# Side-chain replacements in a nanobody against a response regulator receiver protein

The target is a response regulator receiver protein from Cytophagales: MATPSLNTPQSLATFVCLVDDTADYRSLVELIFKGYLPGCSLRSFENGQAFLNTLQQLSEKPNLVLLDQHMPGLSGYQTLVALKQQAQYRFIPIVMMSADASHSEISSFYGAGAATFLPKPMDFNTLTETLLTACQYASKLA

The starting binder is a nanobody (VHH): QVQLVESGGGLVQPGRSLRLSCAASGYFFRYMQMAWYRQAPGKQRELVASIDSEGGTKYADSVKGRFTISRDNGKNTVYLQMNSLKPEDTAVYYCNVLLQSYWGQGTQVTVSS

Computed backbone of the complex, before any changes:
Amino acid sequence: MATPSLNTPQSLATFVCLVDDTADYRSLVELIFKGYLPGCSLRSFENGQAFLNTLQQLSEKPNLVLLDQHMPGLSGYQTLVALKQQAQYRFIPIVMMSADASHSEISSFYGAGAATFLPKPMDFNTLTETLLTACQYASKLA
Amino acid sequence: QVQLVESGGGLVQPGRSLRLSCAASGYFFRYMQMAWYRQAPGKQRELVASIDSEGGTKYADSVKGRFTISRDNGKNTVYLQMNSLKPEDTAVYYCNVLLQSYWGQGTQVTVSS
């Protein structure tokens, strides 16, 4: 058997982080990434603090963060603000996810620098199409 | 939901230009990141260009240098200037707030000799 050559260019994979405290939702999004989005990698986190702690240790920053608003402890909004206050992270696009956002909440997401927001829930086909578009956006359209 | 109306499509010869317009209704237009998408028959809808609230733009590689996205916040309108059109640009073009799942009827662009 010829020695396999693993030529995996590090800079070609689009890296997305999902921060959402709902295990079933994280599993659904992971399934979509594995089955439908081969050009993107996903790493999921169950809360904002776990995400922020891990982010400090990553050698490669995410190209996009999907961030749930309603989480115990550090909320999505608080996580968004923390990221945007740090120069090394403030240009990472953040997509807020929310089920019941009021007009004032949506205004505060944009005011704090969110790229957009996604309503929850979404049916499977709509979510898959949305995540494909998110990957295209995150893949550094310059 | 934001209501979006696309216009400006048509049938043109290769190498010609078209300008698409997107009239949006919505309370937060000036703060929103807006985007143009296209869908050719039998293909998935793809992102073509985006423009953020501060005017920063991104483009798909297939259109970079030929297409220009712009916005007029006073008119709640987004534009796509399409130059040097090619047959592979044939599609229905849609505008939307970035990543939102609601779509208008779009506007047909057909590039053929």
């Amino acid at each position: 058997m010829a020695t396999p050559s693993l030529n995996t260019p590090q800079s070609l994979a689009t890296f997305v982080c999902l921060v959402d405290d709902t295990a079933d939702y994280r599993s659904l999004v992971e399934l979509i990434f594995k089955g439908y989005l081969p050009g993107c990698s996903l790493r999921s986190f169950e809360n904002g603090q776990a995400f922020l702690n891990t982010l400090q240790q990553l050698s490669e920053k995410p190209n996009l963060v999907l961030l749930d608003q309603h989480m115990p402890g550090l909320s999505g909004y608080q996580t968004l603000v923390a990221l945007k206050q740090q120069a090394q992270y403030r240009f990472i696009p953040i997509v807020m996810m929310s089920a019941d956002a009021s007009h004032s909440e949506i205004s505060s997401f944009y005011g704090a620098g969110a790229a957009t927001f996604l309503p929850k829930p979404m049916d499977f086909n709509t979510l898959t199409e949305t995540l494909l578009t998110a990957c295209q956006y995150a893949s550094k359209l310059a | 939901q934001v209501q979006l109306v696309e216009s400006g499509g048509g049938l043109v010869q290769p190498g010609r230009s078209l300008r698409l317009s997107c009239a949006a209704s919505g309370y937060f237009f000036r703060y929103m990141q807006m985007a143009w998408y296209r869908q050719a028959p039998g293909k998935q809808r793809e992102l073509v260009a985006s423009i953020d609230s501060e005017g920063g733009t991104k483009y798909a590689d297939s259109v970079k240098g030929r297409f220009t996205i712009s916005r007029d916040n006073g008119k709640n309108t987004v534009y796509l200037q399409m130059n040097s059109l090619k047959p592979e640009d044939t599609a229905v073009y849609y505008c939307n707030v970035l990543l939102q799942s609601y779509w208008g009827q779009g506007t047909q662009v057909t590039v053929s000799s």

Residues are numbered sequentially along each chain, not by an antibody scheme. Every structure and binding outcome here comes from computational prediction rather than measurement.

The site combines target helix residues H103, S107 and Y110, strand residues V95, T116 and F117, and a further helical stretch from T133 to Y137. The binder's CDR1 reaches the first group, CDR3 meets the strands, and all three loops and the framework converge around target Y137. Each candidate is built on the template, the best design so far.

## 1. F28L and Y59F

Binder F28 rests against target H103 and S107, while binder Y59 grazes target A142. Carrying F28L and Y59F, the modelled complex appears more stable than the starting one, and both replacements enter the template. L28 contacts target I106 and S107, and F59 skims target K140. Aliphatic packing against I106 may help, but neither replacement is tested alone.

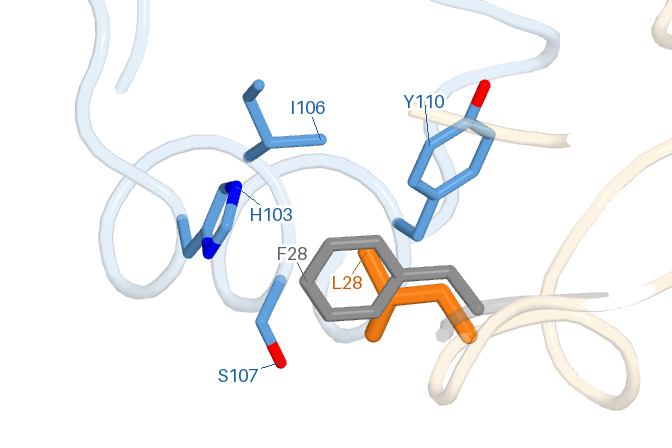
F28L beside target H103, I106, S107 and Y110, with the old side chain gray, the new one orange and target residues blue. Throughout, dashed lines are the polar contacts of just the one model drawn; the description keeps to bonds found in a majority of the models.

## 2. S50G and L99P

Binder S50 brushes target Y137, and L99 in CDR3 nestles among target V95, T116, T133 and A134. With S50G and L99P included, the binder is predicted to underperform the template by a wide margin. No reliable pose emerges. Proline may both vacate a largely nonpolar patch and distort CDR3, although glycine could contribute.

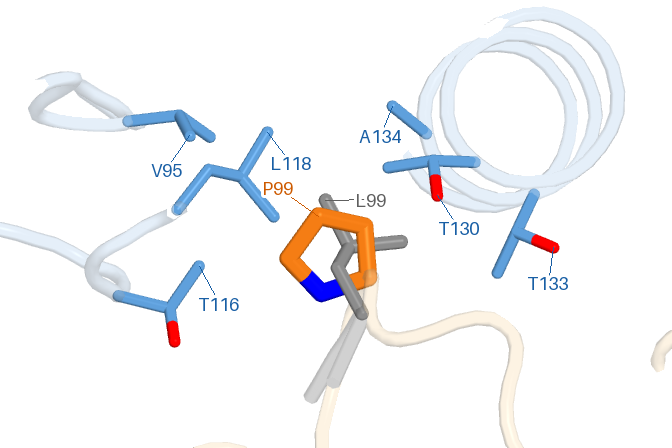
L99P among target V95, T116, T133 and A134.

## 3. Q33V and S50Y

Binder Q33 lies against target Y137 and hydrogen-bonds to it, while S50 in CDR2 only skirts that ring. Q33V with S50Y gives a much worse predicted binder. Y50 presses on Y137, but V33 scarcely reaches target A115 or Y137, and binder K58 loses its Y137 contact. Added aromatic packing apparently cannot offset the lost interactions.

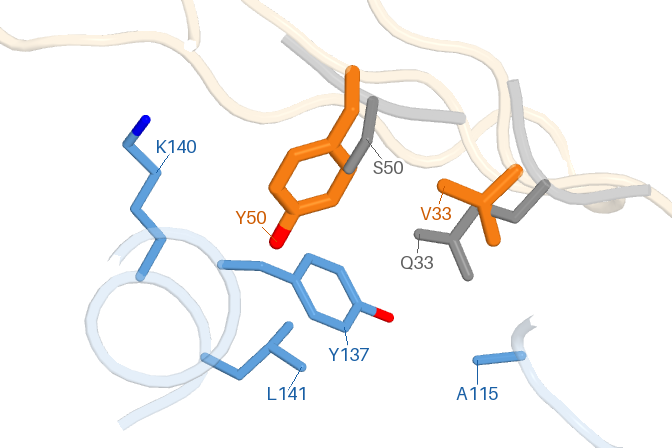
Q33V and S50Y near target A115, Y137 and K140.

## 4. L99S and S101G

In CDR3, L99 occupies the patch around target V95 and A134, and S101 lightly touches target M122 and T126. For L99S and S101G, binding is expected to fall sharply. The binder cannot be placed with confidence. Serine is probably too small and polar for the patch, and glycine may loosen the loop.

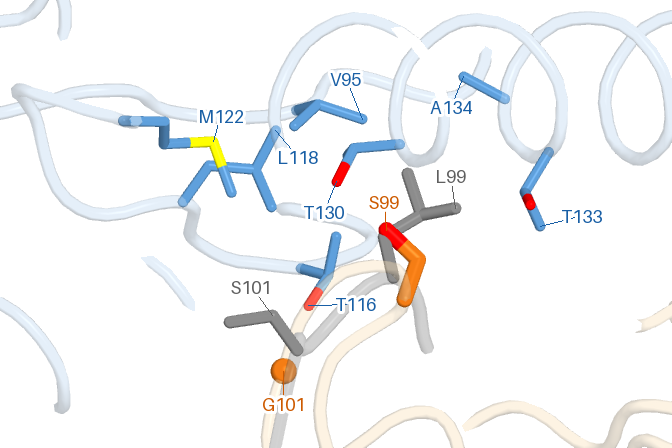
L99S and S101G overlaid on the template's pose, near target V95, T116, M122 and A134.

## 5. Y31F and L98P

Binder Y31 leans on target Y110. Binder L98 contacts target T116 and Y137, with a backbone hydrogen bond to T116. On the computed evidence, Y31F with L98P is a large loss for binding. The pose is uncertain. Proline lacks an amide hydrogen and restricts the backbone, so it may disrupt pairing with the target strand.

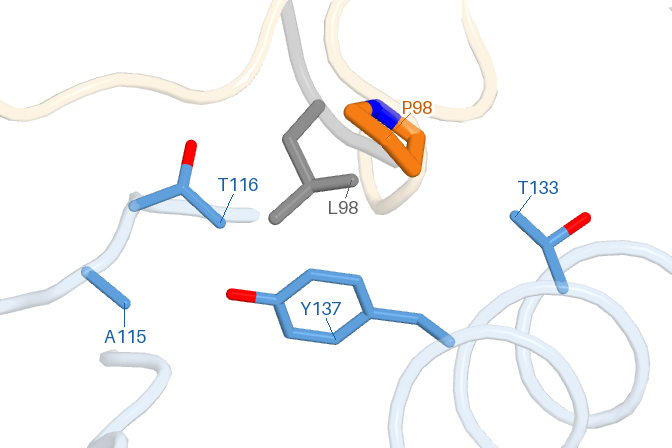
L98P beside target T116 and Y137.

## 6. M32V and K58W

M32 in CDR1 touches target Y110, and K58 in CDR2 lies along target Y137 and K140. With M32V and K58W, the predicted complex appears more stable than the template's, and both are carried forward. V32 retains the Y110 contact, while W58 covers target Q136 and Y137 and hydrogen-bonds to the Y137 backbone. Binder L47 and L99 gain contacts with target T133 and T130, respectively, though binder Y37 leaves T133. The indole's broad face and hydrogen-bond donor plausibly help, but V32 may share the credit.

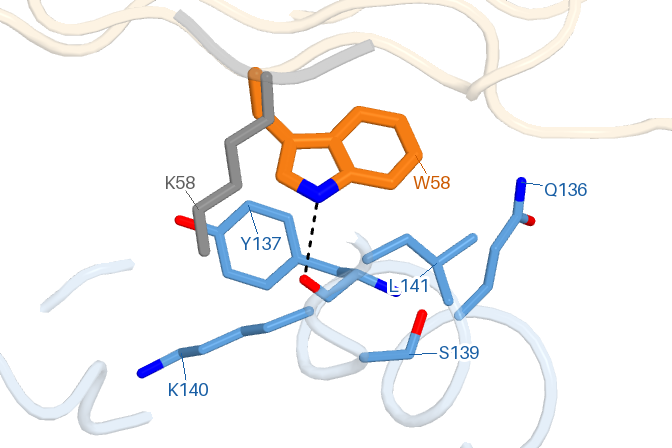
K58W beside target Q136, Y137 and K140.

## 7. L28F and S101A

Binder L28 contacts target I106 and S107, and binder S101 grazes target T126. With L28F and S101A included, predicted binding tracks the template closely, and neither is kept. F28 rests on I106, while A101 remains peripheral. Binder Y27 gains a hydrogen bond to target H103, and binder Y37 regains target T133, without evident net benefit. Position 28 seems to accept either hydrophobic residue.

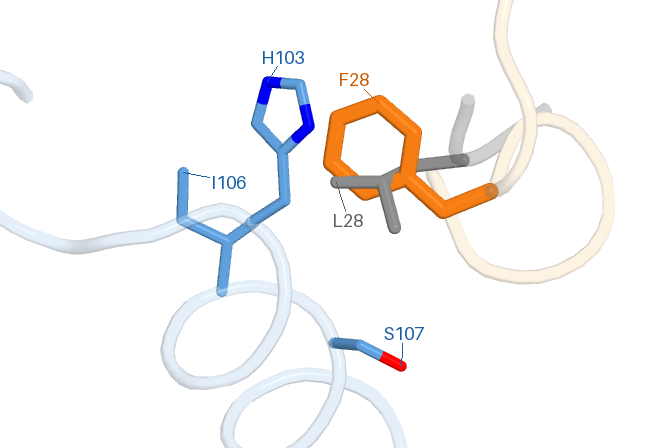
L28F near target H103, I106 and S107.

## 8. Q33H and S101R

Binder Q33 hydrogen-bonds to target Y137 and the A115 backbone, whereas binder S101 just reaches target T126. Q33H with S101R yields a far worse predicted binder. No dependable pose results. Histidine may not reproduce glutamine's hydrogen-bond geometry, and arginine may be too bulky at the interface edge.

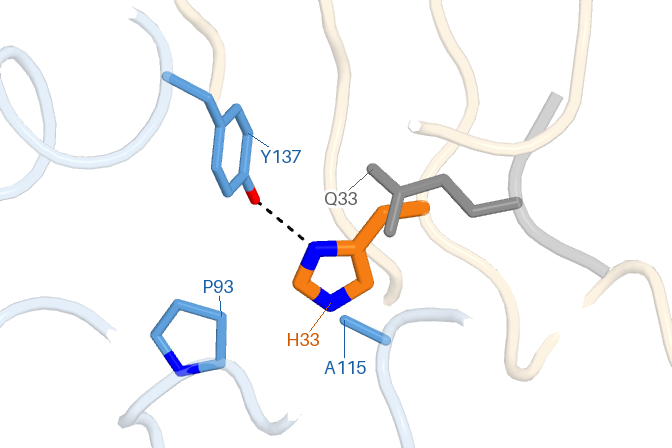
Q33H near target P93, A115 and Y137.

## 9. Y27K and W58Y

Binder Y27 sits against target H103, and binder W58 engages target Q136 and Y137. For Y27K and W58Y, the model expects binding to drop steeply. K27 makes no lasting contact, and Y58 shifts to target K140 without the backbone hydrogen bond to Y137. Either loss could explain the decline.

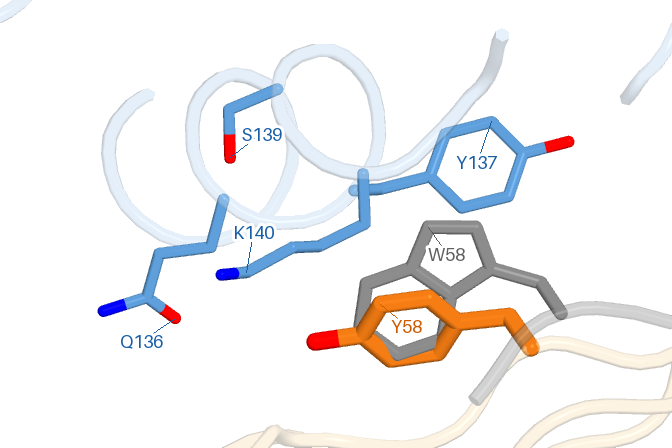
W58Y beside target Q136, Y137 and K140.

## 10. Y31I and L98Q

Binder Y31 meets target Y110, while binder L98 spans target T116 and Y137. As modelled, Y31I with L98Q is a major setback for binding. The complex has no well-defined arrangement. Polar glutamine may be a poor substitute for leucine against the Y137 ring, though its effect is not isolated.

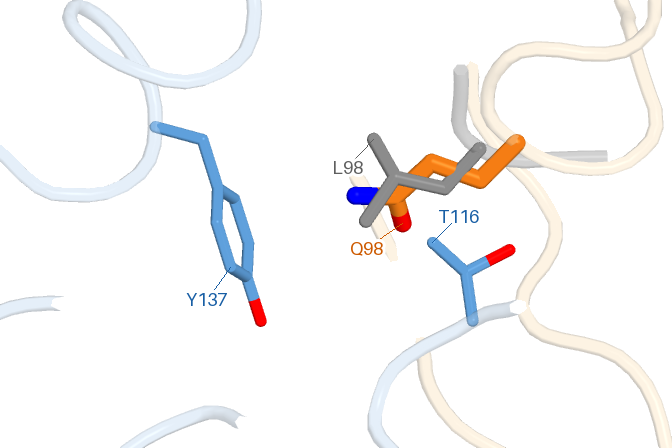
L98Q overlaid on the template's pose, beside target T116 and Y137.

## 11. Y31W and L98Y

Larger aromatics replace binder Y31, at target Y110, and binder L98, at target T116 and Y137. Carrying Y31W and L98Y, the computed complex appears far less stable than the template's. Its contacts cannot be assigned reliably. Crowding at either position is possible.

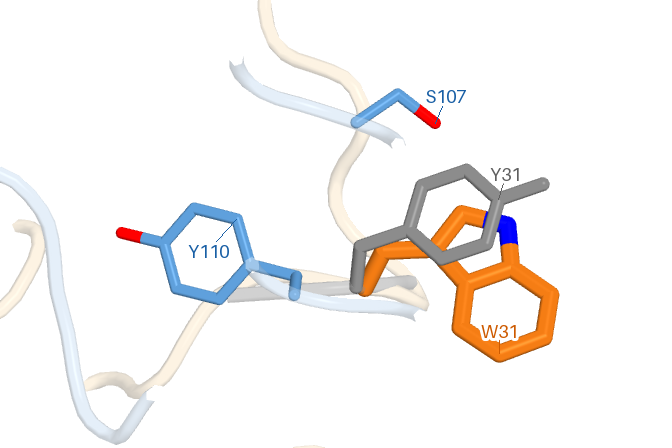
Y31W overlaid on the template's pose, near target S107 and Y110.

## 12. R30K and Y31T

In CDR1, R30 has no persistent target contact, and Y31 rests on target Y110. With R30K and Y31T included, the binder is predicted to outbind the template, and both are adopted. K30 stays unengaged, T31 keeps the Y110 contact, and binder Y37 returns to target T133. A smaller residue at 31 may let the framework settle, though the local contacts do not explain the gain. Tyrosine is evidently dispensable here, which suggests that replacing L98 drives the losses in candidates 5, 10 and 11.

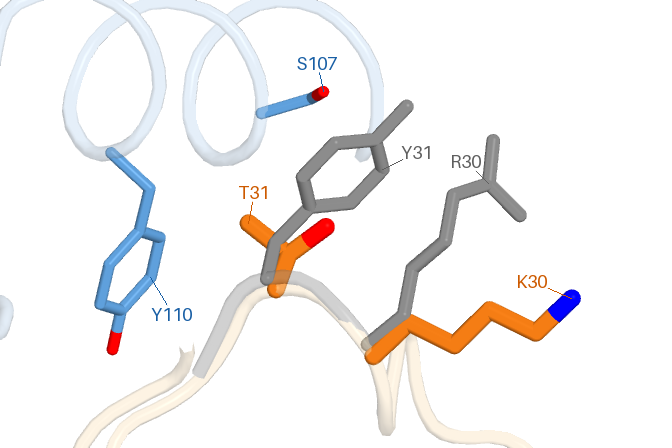
Y31T and R30K with target S107 and Y110.

## 13. L28P and L99I

Binder L28 touches target I106 and S107, and binder L99 fits among target V95, T116, T130, T133 and A134. L28P with L99I makes a much poorer predicted binder. No convincing pose is found. Proline may bend CDR1, while β-branched isoleucine may fit the patch less well than leucine.

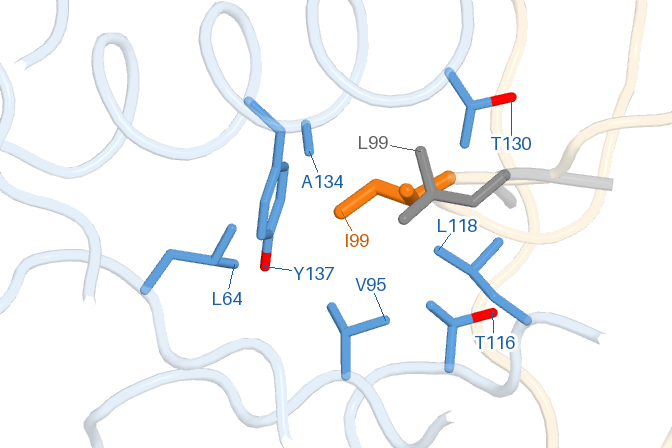
L99I among target V95, T116, T130 and A134.

## 14. L99I and S101F

Binder L99 fills the same patch, and binder S101 brushes target M122 and T126. For L99I and S101F, binding is expected to fall heavily. Placement is again uncertain. The replacement shared with candidate 13 suggests that shape matters at 99 alongside hydrophobicity, although bulky F101 could also hurt.

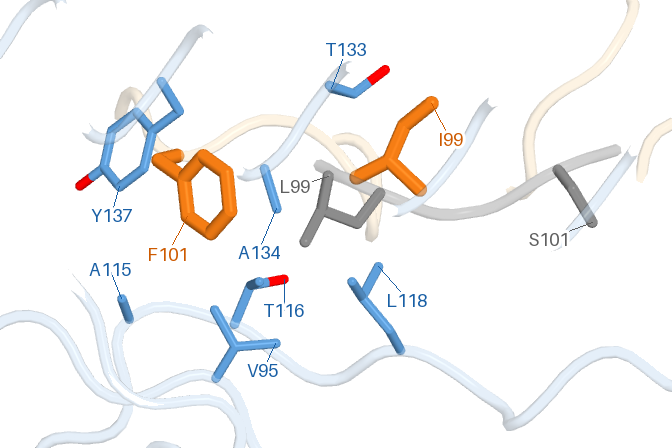
L99I and S101F with target V95, T116, L118 and A134.

## 15. L98F and S101T

Binder L98 lies against target T116 and Y137, and binder S101 skims target M122 and T126. By prediction, L98F with S101T is a loss for binding, though a milder one than candidate 14. F98 preserves leucine's contacts and T101 settles on T126. Binder L28 gains target Y110, and binder Q100 hydrogen-bonds to T116. However, binder T31, Q33 and Y37 lose their links to target Y110, A115 and T133, respectively. The larger side chains may shift the binder's seating.

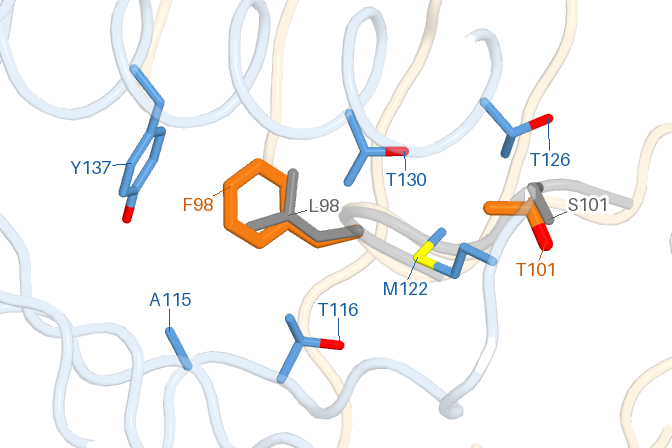
L98F and S101T near target T116, M122, T126 and Y137.

## 16. L28Y and S101R

Binder L28 contacts target I106 and S107, while binder S101 borders target M122 and T126. Carrying L28Y and S101R, the modelled complex appears much less stable than the template's. Y28 adds target Y110 and a hydrogen bond to the target H103 backbone, and R101 lies on T126. Yet binder Q33 loses its bond to target A115, and binder L98 stops packing against target T116. Gains at the edges seem to cost central contacts.

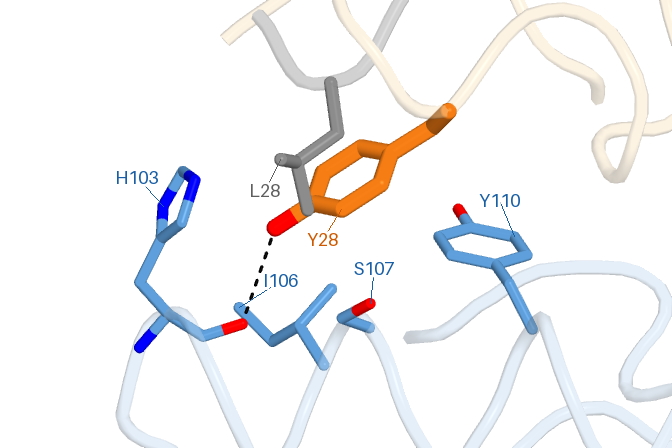
L28Y beside target H103, I106, S107 and Y110.

## Final design and target preferences

The best design is candidate 12, which carries F28L, R30K, Y31T, M32V, K58W and Y59F. It has a confidently modelled interface and is predicted to bind far better than the start.

Its sequence is: QVQLVESGGGLVQPGRSLRLSCAASGYLFKTVQMAWYRQAPGKQRELVASIDSEGGTWFADSVKGRFTISRDNGKNTVYLQMNSLKPEDTAVYYCNVLLQSYWGQGTQVTVSS

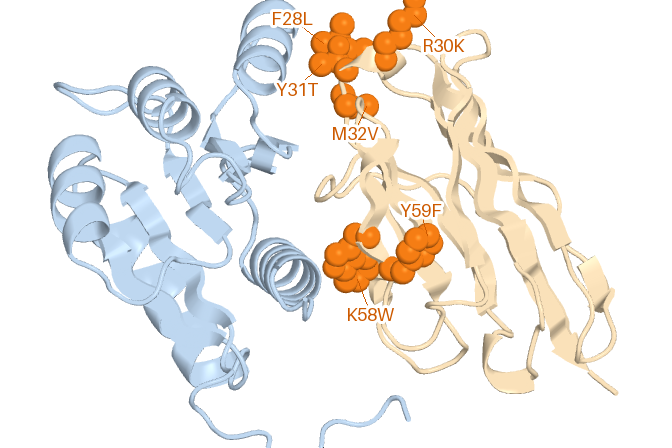
The final complex, with the target pale blue, the binder pale orange and side chains that differ from the start as orange spheres.

The predictions favor a CDR3 that retains L98 against target T116 and Y137, and L99 in the patch around target V95 and A134. Binder Q100, never varied, bonds to the target F117 backbone. Around target Y137, they favor hydrogen-bonding glutamine at binder position 33 and tryptophan at 58, with framework Y37 and L47 against target T133. In CDR1, leucine or phenylalanine at 28 suits target I106, and compact T31 and V32 suffice at target Y110.

Because all replacements come in pairs, these individual preferences are inferences. The predictions argue against proline in the contact loops, polar or differently shaped residues at binder positions 98 and 99, bulk at 101, and peripheral contacts gained at the expense of those with target A115, T116 and Y137.